Q: What surface does the binder cover?

A: The antibody Fv is modelled on an HMA domain-containing protein from Bacillaceae, over two helical stretches and their neighbouring loops, where charged and hydrophobic side chains mix. All the structures and binding outcomes here come from computation, and none from measurement.

Q: The target sequence is: METGVFFVKNMSNQQDADKVLNTLLDVWGIGRAEVHLENHQAVFTYDKRMASYQDFQYALIDRGYHAEPVEK

The starting Fv is: VH: QVQLVQSGAEVKKPGSSVKVSCKASGGTSLLPIDHWVRQAPGQGLEYLGYIRLGSGGTNYNEKFKGRVTITADKSTSTAYMELSSLRSEDTAVYYCARGNVRRSRPGLDYWGQGTMVTVSS VL: DVVMTQSPLSLPVTLGQPASISCRSSQSLVFNGNNNRLYWFQQRPGQSPRRLIYKVSELDSGVPDRFSGSGSGTDFTLKISRVEAEDVGVYYCMQAFDYQLTFGQGTKLEIK

Predicted starting complex, target first:
């Protein structure tokens, strides 16, 4: 399992947080996901054999969310 | 709606290779996963592998590792499956299938018409 | 490798009667505590496969509501409440739990 973190600037309310969470959970290869509205972050795990973190980024962009990787 | 159109039927000799194309048109502006499945005459469905069109990442059924190569051209929304070292038991209809990134990954909600590949001496 | 086993492999049915197809996986398909990555496909004679059901029980658009899916873990069922002539074909379950997708052997539905 790999870990991904996105900063989602335009996630501004709980409805956005729920949409972001559900979007991440729908991507093939997802493990766990958590959304932290207070700091605009989505944290998730995934199976690198089934997905790359870009697939999660594209899924969020398709739903109208600006998801940028958080550098370590 | 997505339409998947595959290349035409092929007749091949044992030991040669075949490359089947799958072009998507209509509602697929995103970078979907392109899957390949085959069906020998009178037999069930057998999975070959996939490509993620965005990253170019591939994964192959272990049975076909070393003989199958899946590639894509994003500019034309086309994926390709190449099977090498053909044998008579590779005679089958080869399908591409893709899924919508939004809801049903890996999906397989859209299927091509199939490409008959006949391997004979 | 996840093995998918269907039963029966041949299913003759009288028009208007119910049909039931079983699919069993060699390991649990539970994802995130409640979702099962189990799909059903229909292949009519001479046609490409068509997805009927995703996530065990969710009907695809345009699929008649006489089709239903159920099950959890390792045991799954496709049901047709009243078989019609257009339902003739082969039905496949497929798991998407692992990156190497696998299909059941197929169940051939025929009108007797």
């Amino acid at each position: 399992m790999e870990t991904g973190v996105f900063f989602v600037k335009n996630m501004s309310n709980q409805q956005d947080a729920d949409k972001v969470l559900n979007t991440l959970l729908d991507v093939w290869g997802i493990g766990r996901a958590e959304v932290h509205l207070e700091n605009h972050q989505a944290v998730f795990t995934y199976d690198k054999r089934m997905a790359s973190y870009q697939d999660f980024q594209y899924a969020l962009i398709d739903r109208g969310y600006h998801a940028e990787p958080v550098e370590k | 709606q997505v339409q998947l159109v595959q290349s035409g039927a092929e007749v091949k000799k044992p030991g040669s290779s075949v490359k089947v194309s799958c072009k998507a048109s209509g509602g697929t502006s995103l970078l979907p996963i392109d899957h390949w499945v085959r069906q020998a005459p009178g037999q069930g469905l057998e999975y070959l592998g996939y490509i993620r069109l965005g990253s170019g990442g591939t994964n192959y059924n272990e049975k076909f590792k070393g003989r199958v190569t899946i590639t894509a051209d994003k500019s034309t929304s086309t994926a390709y499956m190449e099977l090498s070292s053909l044998r008579s038991e590779d005679t089958a209809v080869y399908y591409c299938a893709r899924g919508n990134v939004r809801r049903s990954r890996p999906g397989l909600d859209y299927w091509g018409q199939g490409t008959m590949v006949t391997v004979s001496s | 490798d996840v093995v998918m086993t269907q039963s029966p492999l041949s299913l003759p049915v009288t028009l208007g009667q119910p049909a039931s197809i079983s699919c069993r996986s060699s390991q649990s398909l539970v994802f995130n505590g409640n979702n099962n990555r189990l799909y059903w496909f229909q292949q009519r004679p001479g046609q490409s496969p068509r997805r009927l059901i995703y996530k065990v029980s969710e009907l695809d658009s345009g699929v008649p509501d006489r089709f239903s899916g159920s099950g959890s873990g390792t045991d799954f069922t496709l049901k047709i409440s009243r078989v019609e002539a257009e339902d003739v074909g082969v039905y496949y379950c497929m798991q998407a739990f692992d990156y190497q997708l696998t299909f059941g052997q197929g169940t051939k539905l025929e009108i007797k």

How are residues named?

A: H: and L: mark the heavy and light chains, and target residues have no prefix. Numbering is sequential along each chain, not by an antibody scheme.

Q: What do H:Y50D, H:R52E and H:N59D do in CDR-H2?

A: The starting design has no reliable pose, so its contacts are unknown. This candidate is predicted to bind more weakly. It makes the loop much more acidic, but its pose is also uncertain, leaving the cause open.

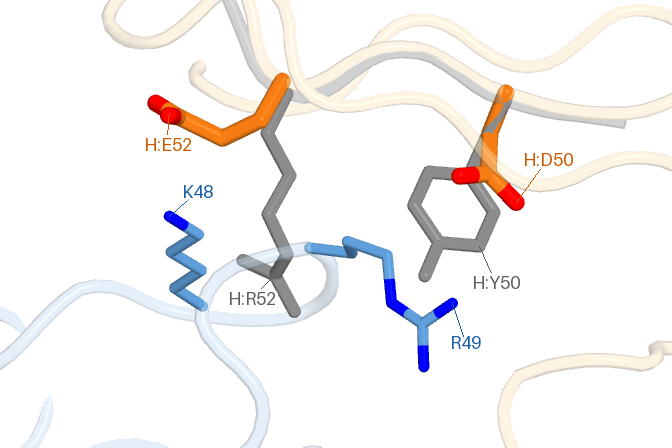
H:R52E and H:Y50D near K48 and R49, with the old binder laid onto the new pose, old side chains gray, new ones orange and target residues blue. Only one of the repeated predictions is pictured each time, with dashes for its possible hydrogen bonds; some don't hold up in repeat predictions, and the text doesn't count them.

Q: What about H:R103K in CDR-H3 with L:E58N in CDR-L2?

A: Neither original residue has known partners. Predicted binding is about the same, so the start remains the current lead. Lysine keeps the positive charge, and the pose stays unresolved.

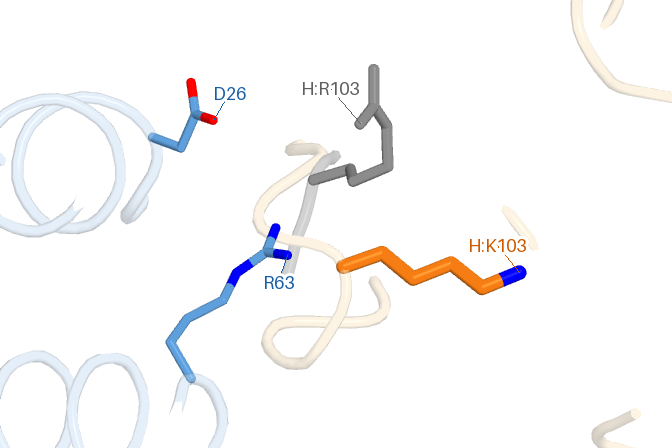
H:R103K near D26 and R63.

Q: And H:R52G with L:D98S and L:Y99A in CDR-L3?

A: The old contacts are again unknown. Shortening these side chains is predicted to impair binding, with no dependable structure to explain why.

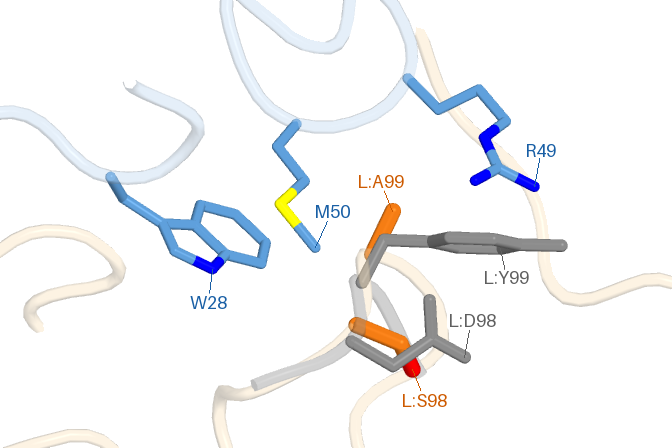
L:Y99A and L:D98S near W28, R49 and M50.

Q: Suppose H:R52G and L:Y99A come with L:N32L in CDR-L1 instead?

A: L:N32 cannot be placed on the target either. This candidate is also predicted to bind more weakly, and its pose is unclear. The shared mutations are suspects, but neither is isolated.

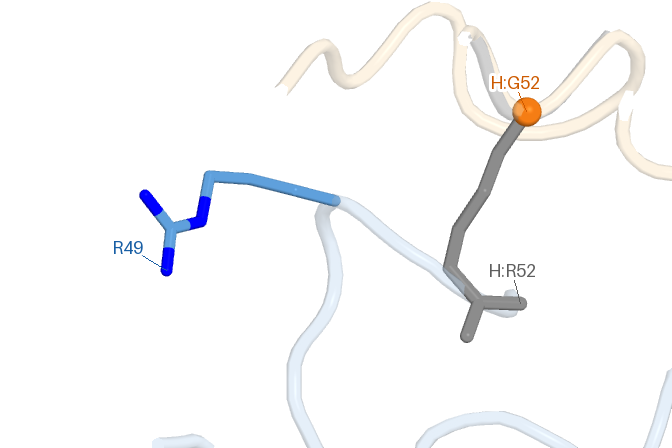
H:R52G near R49, with the old binder overlaid on the new pose.

Q: How do L:F31W and L:A96F fare?

A: Starting from unknown contacts in CDR-L1 and CDR-L3, they are predicted to impair binding. Both add aromatic bulk, but the pose is too uncertain to show whether it crowds anything.

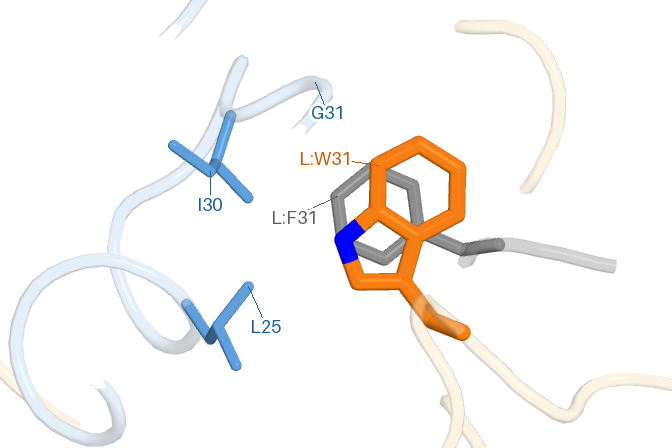
L:F31W near L25, I30 and G31.

Q: What about H:V101Y with L:L101Y?

A: Neither aliphatic residue has established partners. With tyrosines there, the Fv is predicted to bind more weakly, and no trustworthy contacts explain it. The start is still the current lead.

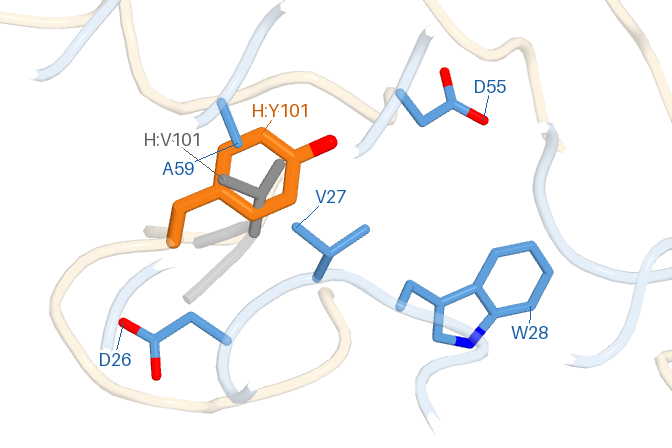
H:V101Y near D26, V27, W28, D55 and A59, with the old binder overlaid.

Q: What does H:R105S do in CDR-H3?

A: What the arginine touches is unknown. The mutation is predicted to improve binding, making this the current lead. A credible pose appears, with H:S105 resting against D26 and W28 and hydrogen bonding to their backbone. Removing a long, charged side chain may let this arginine-rich loop settle.

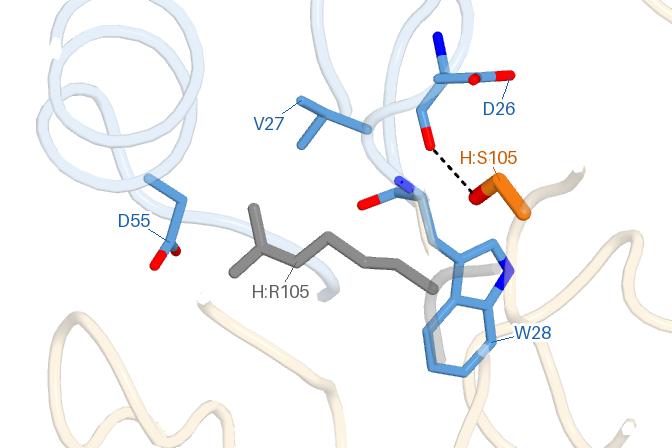
H:R105S near D26, V27, W28 and D55.

Q: And H:I33T in CDR-H1 with H:S105F?

A: H:I33 grazes W28, while H:S105 holds the backbone of D26 and W28. Predicted binding is essentially unchanged, and neither mutation is kept. The threonine brushes W28 and M50, and the phenylalanine brushes D26 and W28. L:N36 gains a hydrogen bond to D26, while H:R52 loses its M50 backbone bond and D55 packing. Perhaps losing the arginine at H:105 matters more than gaining serine's bonds.

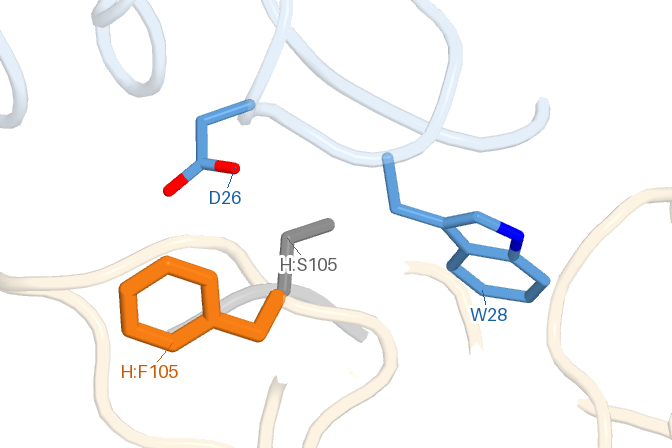
H:S105F near D26 and W28, with the old binder overlaid.

Q: What happens with H:R102L and H:R103L?

A: H:R102 lies against R63, and H:R103 only skims D26. The candidate is predicted to bind more tightly and becomes the current lead. The pose shifts: H:L102 packs against D26 and V27, and H:L103 against D26 and W28, with a main-chain hydrogen bond to D26. H:V101 gains a backbone bond to W28 and contact with V27 and D55. Meanwhile H:H35 leaves W28, and H:R52 loses its M50 bond and D55 packing. Relieving repulsion with R63 and adding nonpolar contact plausibly both help.

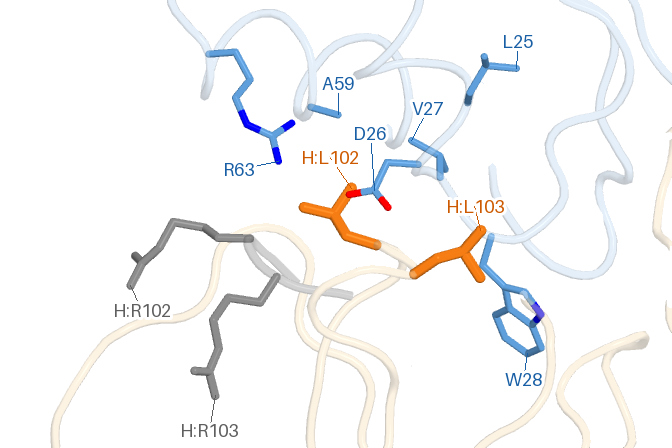
H:R102L and H:R103L near D26, V27, W28 and R63, with the old binder overlaid.

Q: What about H:G57T, L:V30L and L:V56A?

A: None of the old residues touches the target consistently. Together the mutations are predicted to improve binding, and all are carried forward. H:T57 meets A51, while the two light-chain positions still lack steady contacts. H:H35 returns to W28, and H:Y50 packs against M50 and bonds to its backbone, though H:V101 leaves D55. Threonine may steady CDR-H2, but its share cannot be separated out.

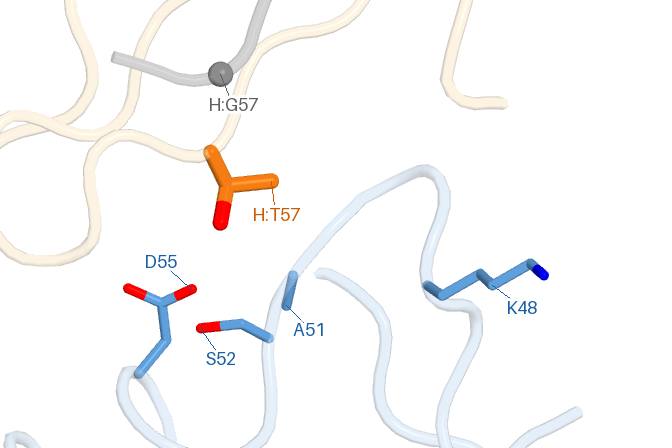
H:G57T near K48, A51, S52 and D55.

Q: And H:V101I?

A: In the current lead, the valine has no persistent contact. The isoleucine version is predicted to bind more tightly and takes over. It reaches D55 and forms a backbone-to-backbone hydrogen bond with W28, so the extra carbon probably fills space and helps position the loop.

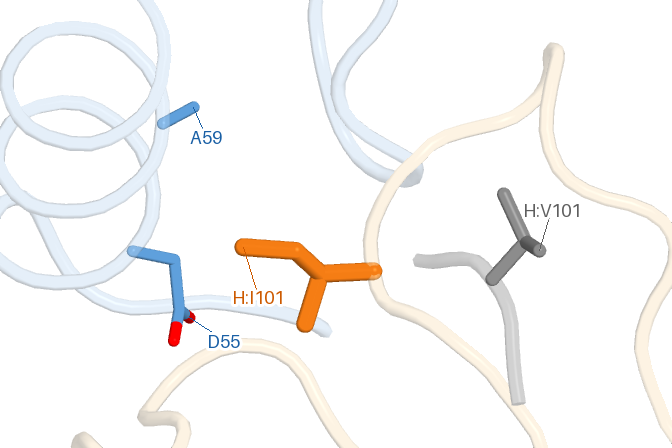
H:V101I near D55 and A59, with the old binder overlaid.

Q: How does H:I33M fare?

A: H:I33 now sits against W28. Methionine is predicted to impair binding severely and is dropped. It still touches W28, but packing is lost between H:R52 and W28, H:T57 and A51, and H:L31 and D62. H:Y50 gains a bond to the R49 backbone, and L:F31 meets I30 and G31. The longer, flexible side chain may disturb its neighbours' fit.

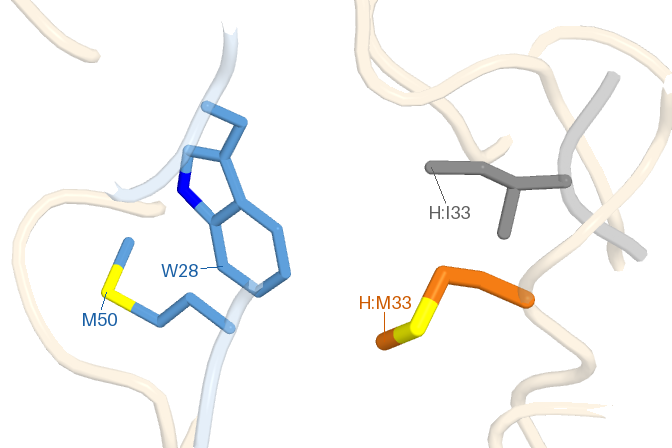
H:I33M near W28 and M50.

Q: What do H:R52G, H:T57H and L:D98S do?

A: H:R52 forms a salt bridge with D55, bonds to the W28 and M50 backbone, and packs against W28 and A51. H:T57 touches A51 and bonds to S52, while L:D98 grazes W28. This candidate is predicted to bind far more weakly. Glycine keeps none of the arginine's contacts, the histidine meets R49, A51 and the K48 backbone, and the serine brushes M50. Losing the arginine's network is the likeliest cause, although it is not isolated.

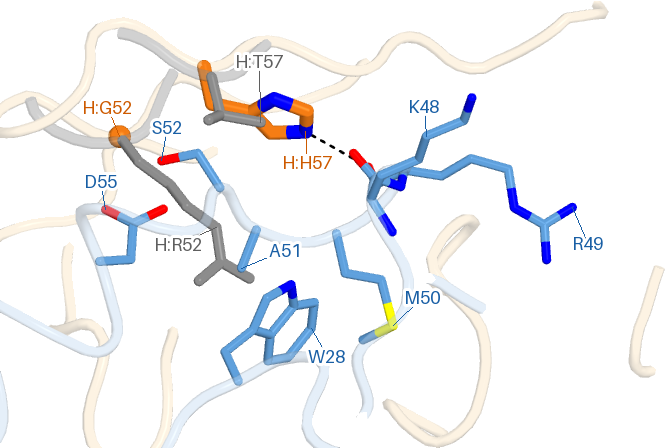
H:T57H and H:R52G near W28, K48, R49, M50, A51, S52 and D55.

Q: What about H:I33A with H:S104D?

A: H:I33 leans on W28, and H:S104 hydrogen bonds to D26 through backbone and side chain. The pair is predicted to impair binding greatly. Alanine loses W28, and the aspartate, despite a backbone bond, puts negative charge beside D26. The bonds from H:I101 to W28 and H:T57 to S52 also go. Lost packing and charge repulsion could each contribute.

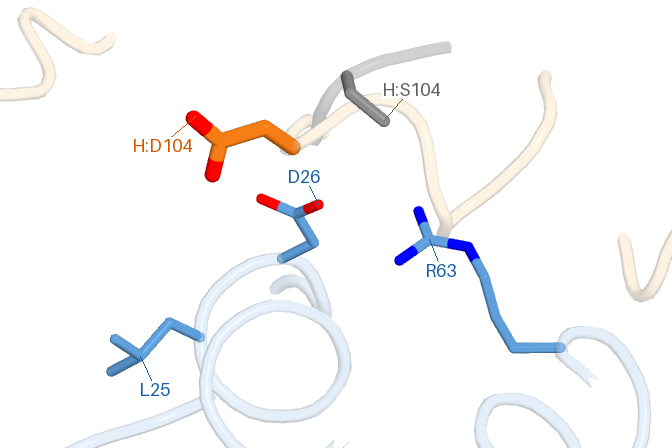
H:S104D near L25, D26 and R63.

Q: And H:L108F with L:A96L?

A: H:L108 has no stable target contact, and L:A96 only just reaches W28. The candidate is predicted to bind far more tightly and becomes the current lead. The backbone of L:L96 hydrogen bonds to W28, while H:F108 gains no steady contact. H:R52 loses its W28 packing, and H:N59 its bond to the R49 backbone. These contacts hardly explain so large a gain; the bigger side chains may brace CDR-H3 and CDR-L3 from within.

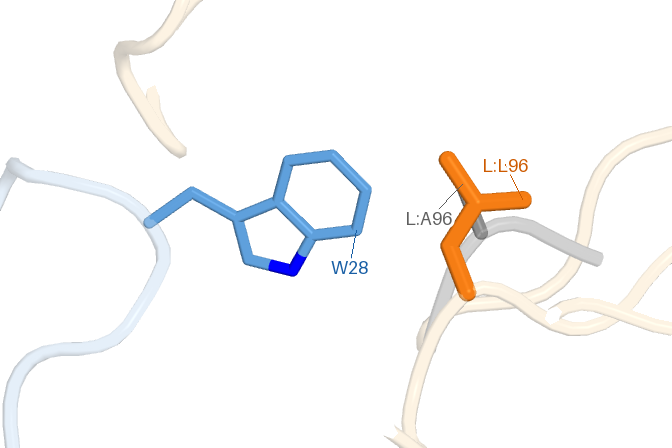
L:A96L near W28.

Q: What does H:L31I do in CDR-H1?

A: The leucine lies across Y58 and A59 on a helix. Its isomer is predicted to impair binding sharply and is not kept. Isoleucine retains only Y58, and H:H35 loses W28, though H:N59 regains its R49 bond. Branching nearer the backbone probably fits this surface less well.

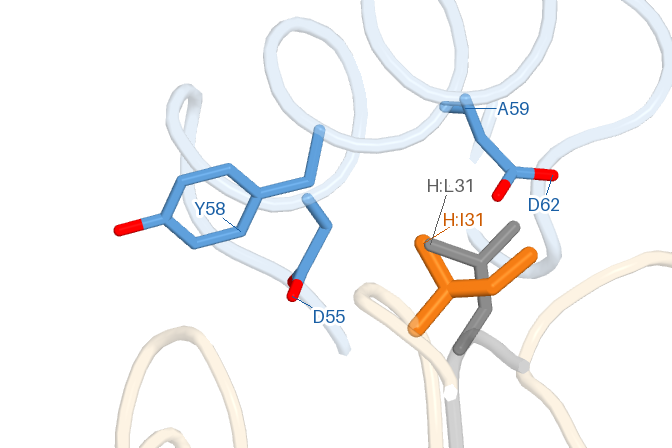
H:L31I near D55, Y58, A59 and D62.

Q: How about H:R52W with H:L102Y?

A: H:R52 engages D55, A51 and the W28 and M50 backbone, while H:L102 covers D26 and V27. This candidate is predicted to bind much more weakly, so the current lead stands. Tryptophan keeps the M50 bond and touches A51 and D55, but lacks the salt bridge and W28 bond. Tyrosine trades V27 for A59, R63 and a hydrogen bond to D62. H:L31 loses Y58 and A59, and H:I101 loses D55, suggesting that the rings displace useful contacts.

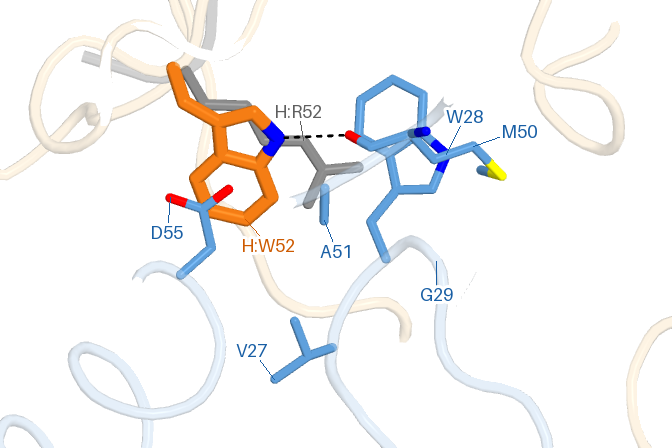
H:R52W near W28, M50, A51 and D55.

Q: Which design is best overall?

A: It carries H:G57T, H:V101I, H:R102L, H:R103L, H:R105S, H:L108F, L:V30L, L:V56A and L:A96L. It has a confidently modelled interface and is predicted to bind far more tightly than the start.

Its sequence is: VH: QVQLVQSGAEVKKPGSSVKVSCKASGGTSLLPIDHWVRQAPGQGLEYLGYIRLGSGTTNYNEKFKGRVTITADKSTSTAYMELSSLRSEDTAVYYCARGNILLSSPGFDYWGQGTMVTVSS VL: DVVMTQSPLSLPVTLGQPASISCRSSQSLLFNGNNNRLYWFQQRPGQSPRRLIYKASELDSGVPDRFSGSGSGTDFTLKISRVEAEDVGVYYCMQLFDYQLTFGQGTKLEIK

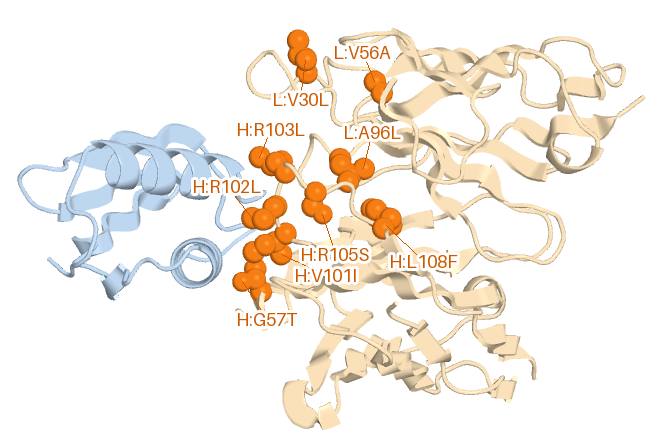
The whole final complex, with the target pale blue, the binder pale orange and side chains that differ from the start as orange spheres.

Q: What does this target want from a binder?

A: The predictions favor enclosing W28 with mostly aliphatic and aromatic side chains: H:I33, H:H35, H:Y50, H:L103 and L:L101, supported by backbone hydrogen bonds from H:I101 and L:L96. Along D26 and V27, they favor leucines at H:102 and H:103, followed by a small, neutral hydrogen bond donor at H:104.

Around D55, the preferred arrangement has arginine at H:52 for the salt bridge, serine at H:55 for a hydrogen bond and isoleucine at H:101 for packing. At the edges, H:T57 meets A51 and S52, H:L31 covers Y58 and A59, L:Y99 covers R49 and M50, and L:F31 touches I30. H:F108 and L:L96 are favored as a pair.

The predictions argue against an arginine-crowded CDR-H3 and against combinations that replace H:R52 or put an acid beside D26. Shape counts as well as hydrophobicity, since even isoleucine at H:31 or methionine at H:33 is predicted to impair binding greatly.